# Antibody Fv substitutions at a helical site on cofilin 2

Target, cofilin 2: ASGVTVNDEVIKVFNDMKVRKSSTPEEIKKRKKAVLFCLSDDKKQIIVEESKQILVGDIGDTVEDPYTAFVKLLPLNDCRYALYDATYETKESKKEDLVFIFWAPESAPLKSKMIYASSKDAIKKKFTGIKHEWQVNGLDDIKDRSTLGEKLGGNVVVSLEGKPL

Starting Fv: VH: EVQLVESGAEVKKPGSSVKVSCKASGYTFTNYHYHWVRQAPGQGLEWMGGINAGSGSAYYAQKFQGRVTITADESTSTAYMELSSLRSEDTAVYYCARSEHRLPHVFDVWGQGTTVTVSS VL: QSALTQPASVSGSLGQSVTISCTGTSSNIGGGGEVSWYQQHPGKAPNLMIYEEYYAIGVSNRFSGSKSGNTASLTISGLQAEDEADYYCSSEAGKYVVVFGGGTKLTVL

In silico complex, binder last:
Amino acid sequence: ASGVTVNDEVIKVFNDMKVRKSSTPEEIKKRKKAVLFCLSDDKKQIIVEESKQILVGDIGDTVEDPYTAFVKLLPLNDCRYALYDATYETKESKKEDLVFIFWAPESAPLKSKMIYASSKDAIKKKFTGIKHEWQVNGLDDIKDRSTLGEKLGGNVVVSLEGKPL
Amino acid sequence: EVQLVESGAEVKKPGSSVKVSCKASGYTFTNYHYHWVRQAPGQGLEWMGGINAGSGSAYYAQKFQGRVTITADESTSTAYMELSSLRSEDTAVYYCARSEHRLPHVFDVWGQGTTVTVSS
Amino acid sequence: QSALTQPASVSGSLGQSVTISCTGTSSNIGGGGEVSWYQQHPGKAPNLMIYEEYYAIGVSNRFSGSKSGNTASLTISGLQAEDEADYYCSSEAGKYVVVFGGGTKLTVL
Repeated sequence: ASGVTVNDEVIKVFNDMKVRKSSTPEEIKKRKKAVLFCLSDDKKQIIVEESKQILVGDIGDTVEDPYTAFVKLLPLNDCRYALYDATYETKESKKEDLVFIFWAPESAPLKSKMIYASSKDAIKKKFTGIKHEWQVNGLDDIKDRSTLGEKLGGNVVVSLEGKPL
Repeated sequence: EVQLVESGAEVKKPGSSVKVSCKASGYTFTNYHYHWVRQAPGQGLEWMGGINAGSGSAYYAQKFQGRVTITADESTSTAYMELSSLRSEDTAVYYCARSEHRLPHVFDVWGQGTTVTVSS
Repeated sequence: QSALTQPASVSGSLGQSVTISCTGTSSNIGGGGEVSWYQQHPGKAPNLMIYEEYYAIGVSNRFSGSKSGNTASLTISGLQAEDEADYYCSSEAGKYVVVFGGGTKLTVL
């Protein structure tokens, strides 16, 4: 363990995304579709990264394809954790699941990669009931939405965010 | 696909020199330092020196000062170590390793090693 | 003579924990020199495992590093057969100077 702690707001964001208490149209628009988490400046905590989110209300307005928009939020030269609320289809049903993503690109500083790798178990432990996790090391891997489809349900997943796989 | 590939094994006579190469691939060569670490049979790791590939500035362990020359060639993405006045004690596996500018003392990628045998 | 002192060997049983020490001086670890740990299987190159208290990408959280005074420690919990290897510590010892420990052979019983 790295000794890095998880800020309470990270846990609150996770629980809000998992439980989905919002029911009015105004509340639904404010639901997070994607959010990034990063190290605090002093490297002591994992925090919610300001202005690095996609809201449900953005989709169909400023955001045409939420997966593509999410990928564009990821910095090329540093690590992040993320939660992505994936909407996907099988032949039988439409489903939504939270995916925990550890973004560790090759061009991130070695120290950053090692701190995030060492802190991953602590943050996962706070994300009670998360079923899907994905470590990603580059844009080529994450741009291919079929890889995420496979992690969500293997060959039974036929679309992700309305795009056929 | 980040890797360091070293040149092949060498058999040398005492008093001669050996030059080992270390070819980098999968990343920007000049953003890193390149180090040479040797290991005699049954012995531990011994740091010989390194080079900042961006600046071309080499630095050496005191034990090897005057016998070792470390260079880097940006055009071929290759680092070199030349050891002169070879003796039987120089028989060892010679590893190259890289480090980031910000953590020059932390060797995150290693070559496969080059066996140099100095026969008496 | 290695600048950093490690025990020549340590052993432990499958599933148990072992600790490998690495003792330096005020010119390296004791002076704030940062410590790394490398694993080397027979016939293979060393592999970076730990930088200070942090594990490299792909390294199990069974490996942990700590440091106090002149001494750094590598602890391996839940020993597995694949952990049987040689382990080396290293430290900064001033600007552009790196020193290694003599190495520790870990035997898994």

The site on cofilin centres on a helical stretch that presents Leu110, Lys111, Lys113, Met114, Ile115, Ala117, Ser118 and Asp121. Around it lie the strand residues Phe102 and Gln135 and the loop residues Ser2, Ala104, Glu106 and Pro109. In the starting Fv, CDR-H3 gathers around Leu110, while CDR-L2 and nearby light framework residues cover the helix from Lys111 to Asp121.

Antibody residues are labelled heavy or light and numbered sequentially along each chain; residues without a chain label belong to cofilin. All structures and binding effects here are computational estimates, and only experiments could confirm them. Each step is compared with the working design, the best one found up to that point.

Step 1. Two CDR-L2 substitutions are made together: light tyrosine 54 to arginine and light isoleucine 57 to glutamine. The tyrosine lies against Ser2, Met114, Ile115 and Ser118, and the isoleucine against Phe102, Lys113 and Ala117. The pair is predicted to be severely damaging and is dropped. The variant has no reliable binding geometry from which to read new contacts. Polar side chains probably cover this largely nonpolar surface poorly, though the two effects cannot be separated.

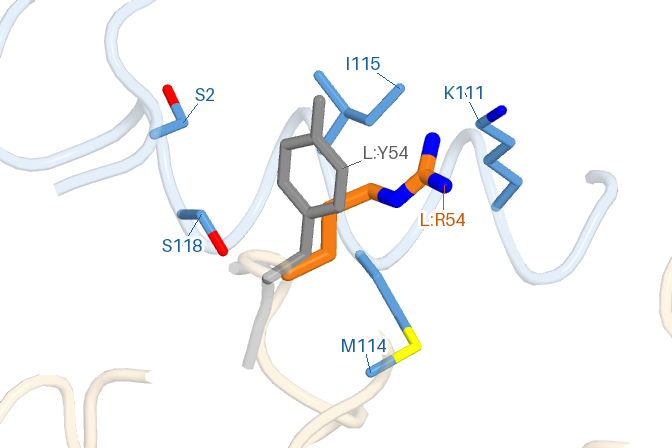
Light tyrosine 54 to arginine, overlaid on the earlier pose near Ser2, Met114, Ile115 and Ser118, with the old side chain gray, the new one orange and target residues blue. Here and below, any dashes link polar atoms that lie close in one sampled model; the text counts only contacts that most of the models share.

Step 2. Heavy arginine 102 to tyrosine, in CDR-H3, is combined with light tyrosine 55 to glutamate, in CDR-L2. The arginine has no consistent partner on cofilin, whereas light Tyr55 rests on Ala117 and Ser118 and hydrogen bonds to Ser118 through its own backbone. This combination is predicted to be very damaging, and the working design stands. The Fv can no longer be placed with confidence. Loss of the light-chain ring's packing is a plausible cause, but the heavy substitution may contribute.

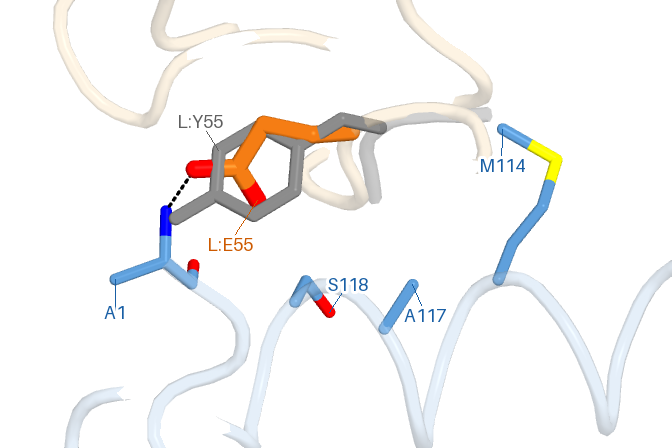
Light tyrosine 55 to glutamate, beside Met114, Ala117 and Ser118.

Step 3. Heavy glutamate 100 to lysine reverses a charge in CDR-H3. The glutamate touches Pro109 and Leu110 and hydrogen bonds to the Leu110 backbone. The reversal is predicted to be highly damaging and is not kept. No dependable model of the complex emerges. A carboxylate can accept a hydrogen bond from a backbone amide near the start of a helix, and lysine's inability to do so is a likely explanation.

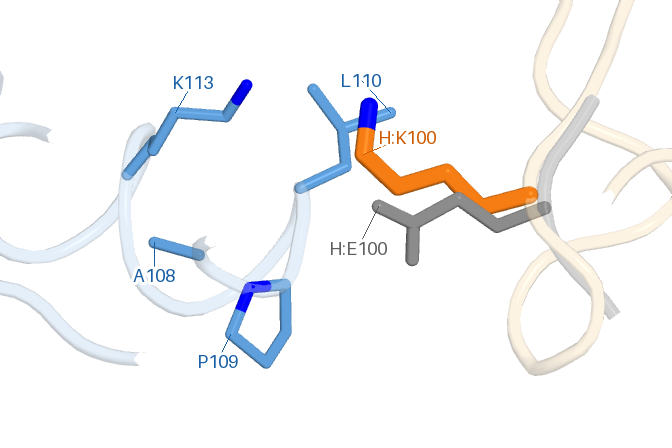
Heavy glutamate 100 to lysine, overlaid on the earlier pose near Pro109, Leu110 and Lys113.

Step 4. Heavy leucine 103 to aspartate alters a CDR-H3 residue that leans on Leu110 and Lys111. It is predicted to be damaging, so leucine stays. The aspartate loses Leu110 and only grazes Lys111. Although an acid might seem a natural partner for that lysine, nonpolar contact appears to be worth more at this position.

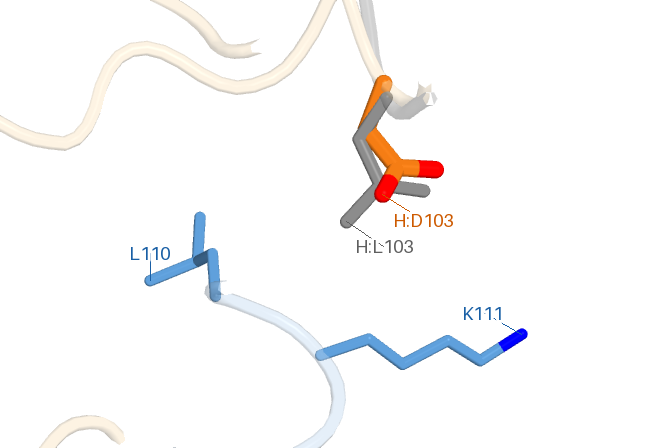
Heavy leucine 103 to aspartate, with Leu110 and Lys111.

Step 5. Light tyrosine 55 to glutamine replaces the ring that covers Ala117 and Ser118, this time with no accompanying change. The substitution is predicted to be severely damaging and is discarded. The modelled complex is too uncertain to assign contacts. Since glutamine is neutral, harm at this position does not require a negative charge; it may simply give up the ring's packing and offer nothing in return.

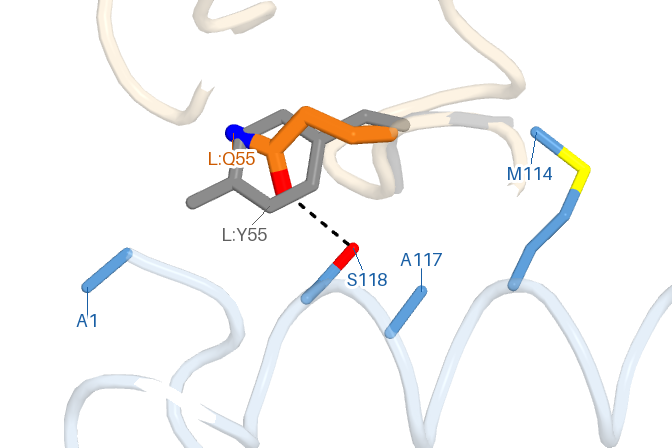
Light tyrosine 55 to glutamine, near Met114, Ala117 and Ser118.

Step 6. Heavy leucine 103 to methionine puts a longer, unbranched side chain where leucine meets Leu110 and Lys111. It is predicted to be tolerated, with essentially no change, and the working design retains leucine. Methionine touches the same residues. Together with step 4, this suggests that hydrophobic character matters more here than exact shape.

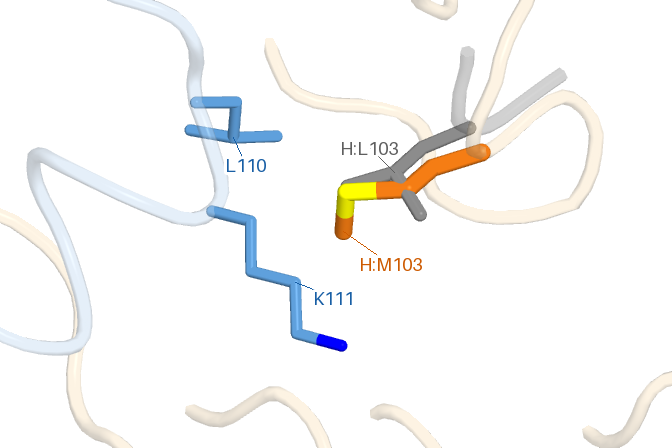
Heavy leucine 103 to methionine, with Leu110 and Lys111.

Step 7. Heavy glutamate 100 to aspartate shortens the acid that contacts Pro109 and Leu110 and bonds to the latter's backbone. The change is predicted to be advantageous, and heavy Asp100 enters the working design. It keeps both the hydrogen bond and the packing with Leu110, while letting go of Pro109. With one fewer rotatable bond, aspartate may hold the same acceptor group in place at a lower cost in flexibility.

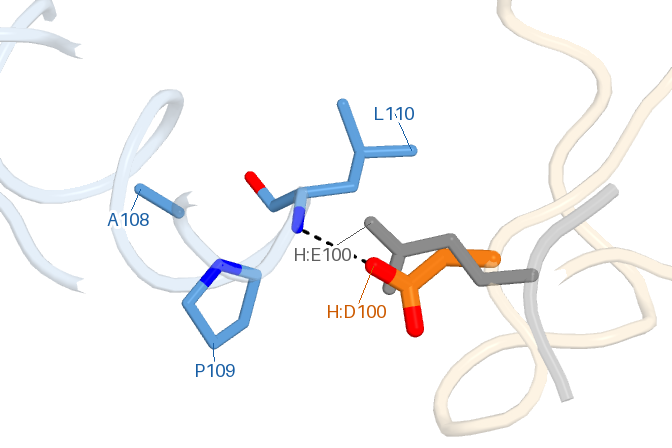
Heavy glutamate 100 to aspartate, beside Ala108, Pro109 and Leu110.

Step 8. Light tyrosine 54 to tryptophan is paired with light tyrosine 55 to arginine. The first tyrosine contacts Ser2, Met114, Ile115 and Ser118, and the second Ala117 and Ser118. Together the substitutions are predicted to be advantageous, and both are carried forward. Light Trp54 exchanges Ser2 for Lys111 and keeps the other contacts; light Arg55 preserves the backbone hydrogen bond to Ser118 without the ring's packing. The larger indole may cover the helix better, and arginine may suit the nearby Asp121, but this step cannot apportion the gain.

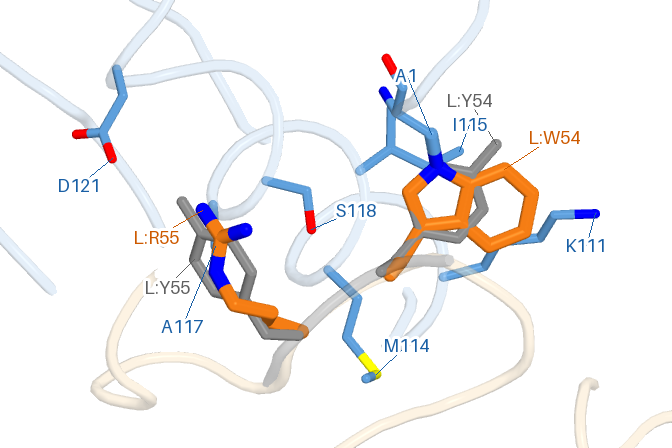
Light tyrosine 54 to tryptophan and light tyrosine 55 to arginine, with Lys111, Met114, Ile115, Ala117, Ser118 and Asp121.

Step 9. Light glutamate 53 to threonine changes a CDR-L2 residue that only brushes Ser2 and Ser118. It is predicted to be strongly damaging, and glutamate remains. Threonine keeps a faint contact with Ser118. The contacts do not explain so large an effect, which might instead involve loop shape or the lost charge.

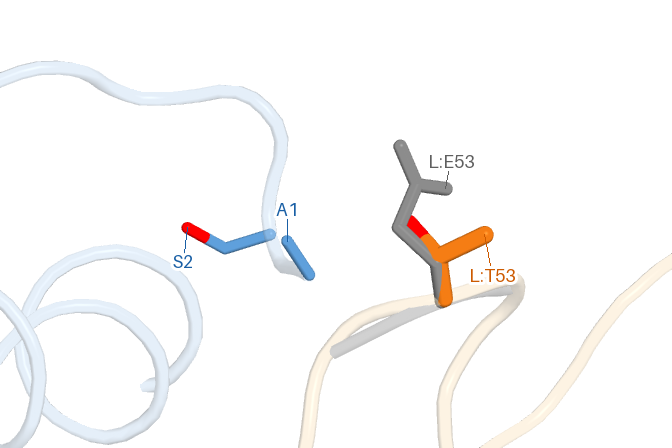
Light glutamate 53 to threonine, near Ala1 and Ser2.

Step 10. Heavy valine 106 to tryptophan enlarges a CDR-H3 side chain that sits against Leu110. The result is predicted to be very damaging, leaving the working design as it is. No trustworthy bound arrangement is found. The indole is probably too bulky for the space that valine occupies.

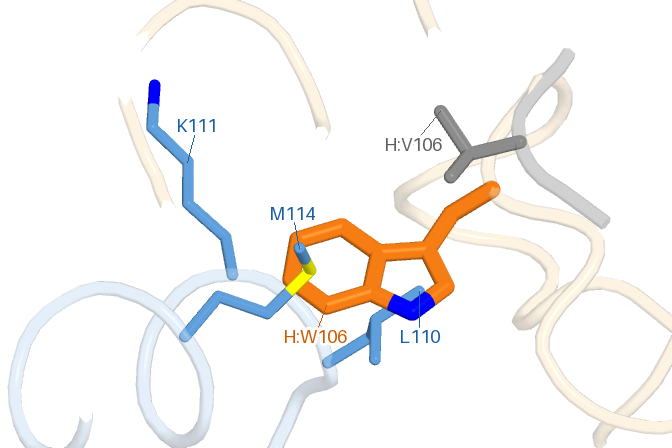
Heavy valine 106 to tryptophan, overlaid on the earlier pose near Leu110, Lys111 and Met114.

Step 11. Heavy aspartate 108 to valine makes another CDR-H3 neighbour of Leu110 nonpolar. This is predicted to be severely damaging and is set aside. The position of the Fv on cofilin becomes uncertain. Although the aspartate touches a leucine, its main job may be polar, perhaps supporting the base of the loop.

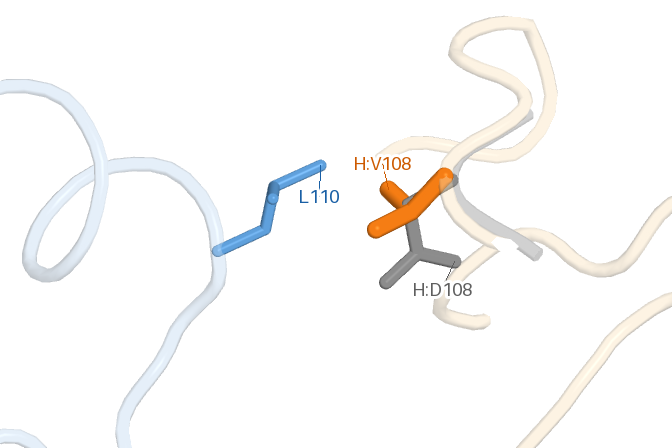
Heavy aspartate 108 to valine, beside Leu110.

Step 12. Heavy valine 106 to alanine and heavy aspartate 108 to glycine trim side chains that both contact Leu110. The double substitution is predicted to be highly damaging, and neither part is kept. New contacts cannot be assigned reliably. The smaller residues may leave Leu110 poorly enclosed, and glycine may loosen the loop, but their separate roles are unresolved.

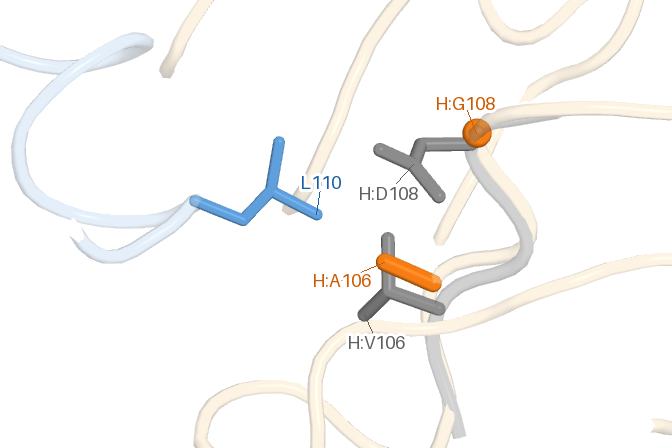
Heavy valine 106 to alanine and heavy aspartate 108 to glycine, overlaid on the earlier pose around Leu110.

Step 13. Light arginine 55 to tyrosine restores the starting residue next to light Trp54. The arginine's contact is its backbone hydrogen bond to Ser118. The reversion is predicted to be damaging, so arginine stays. Tyrosine keeps that bond, adds one to the Ser118 backbone and lies against Ala117 and Ser118, while light Trp54 picks up Ser2. These added contacts do not account for the outcome. Arginine is evidently preferred in this background, possibly through attraction to Asp121, which neither tyrosine nor the glutamine and glutamate tried earlier could match.

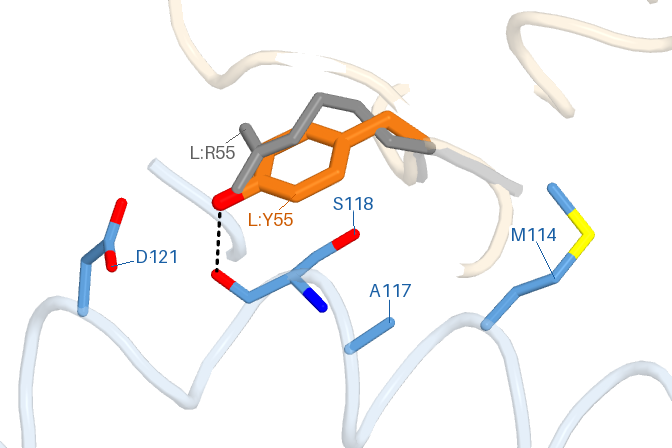
Light arginine 55 to tyrosine, with Met114, Ala117, Ser118 and Asp121.

Step 14. Heavy arginine 102 to glutamate reverses the charge of a CDR-H3 residue that, in the working design, touches Pro109. The substitution is predicted to be advantageous and is adopted. Glutamate lies against Lys111 instead, and heavy Asp100 loses its packing with Leu110 while keeping the hydrogen bond. An acid probably suits the neighbourhood of Lys111 better than another positive charge, although no salt bridge is seen.

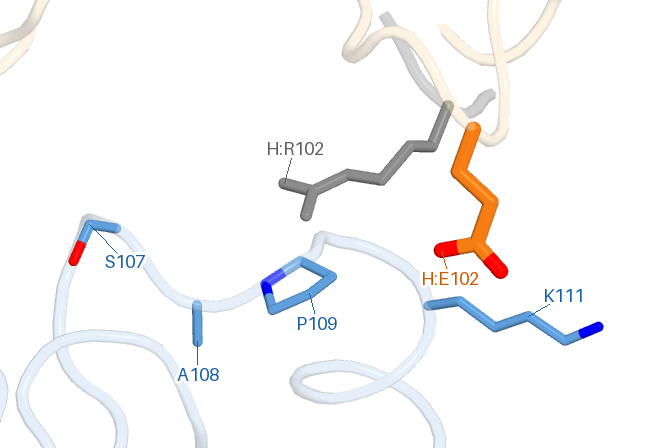
Heavy arginine 102 to glutamate, near Ser107, Ala108, Pro109 and Lys111.

Step 15. Heavy aspartate 108 to leucine swaps the acid beside Leu110 for a hydrocarbon of similar shape. It is predicted to be strongly damaging, and aspartate is retained. Leucine still contacts Leu110, so lost packing is not the apparent cause. As with valine in step 11, the likely loss is the carboxylate itself.

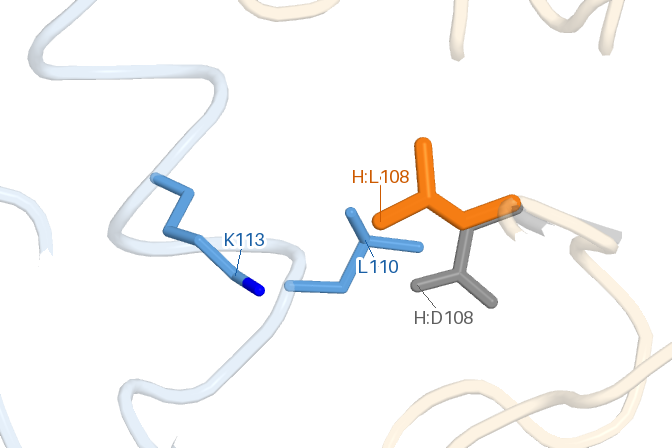
Heavy aspartate 108 to leucine, with Leu110 and Lys113.

The best design overall is the one from step 14: VH: EVQLVESGAEVKKPGSSVKVSCKASGYTFTNYHYHWVRQAPGQGLEWMGGINAGSGSAYYAQKFQGRVTITADESTSTAYMELSSLRSEDTAVYYCARSDHELPHVFDVWGQGTTVTVSS VL: QSALTQPASVSGSLGQSVTISCTGTSSNIGGGGEVSWYQQHPGKAPNLMIYEEWRAIGVSNRFSGSKSGNTASLTISGLQAEDEADYYCSSEAGKYVVVFGGGTKLTVL

It carries heavy Asp100, heavy Glu102, light Trp54 and light Arg55. Relative to the start, this set is predicted to be highly advantageous, and the interface is modelled with confidence. In this model light Arg55 forms a salt bridge with Asp121, consistent with the reading of step 13. Heavy Arg98 forms one with Glu106, though it also lies near the like-charged Lys113.

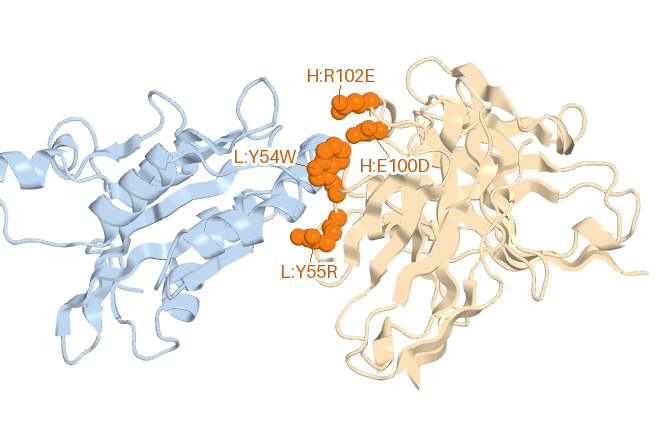
The whole final complex, with cofilin pale blue, the Fv pale orange and side chains that differ from the start as orange spheres.

Around Leu110, the predictions favor close nonpolar packing flanked by acids. That means leucine or methionine at heavy 103, a compact valine at heavy 106, aspartate at heavy 100 to bond to the target backbone, and aspartate at heavy 108. Glutamate is preferred to arginine at heavy 102, beside Lys111.

Further along the helix, they favor a large aromatic at light 54 over Met114 and Ile115, arginine at light 55 near Asp121, and glutamate at light 53. Light Ile57 supplies nonpolar contact with Phe102, though it is tested only in a pair. Light Leu48 and Tyr51 against Met114, and light Asn61 against Asp121, contribute contacts but are untested. The predictions argue against lysine at heavy 100, aspartate at heavy 103, great bulk at heavy 106, hydrophobic residues at heavy 108, trimming heavy 106 and 108 together, threonine at light 53 and glutamine at light 55.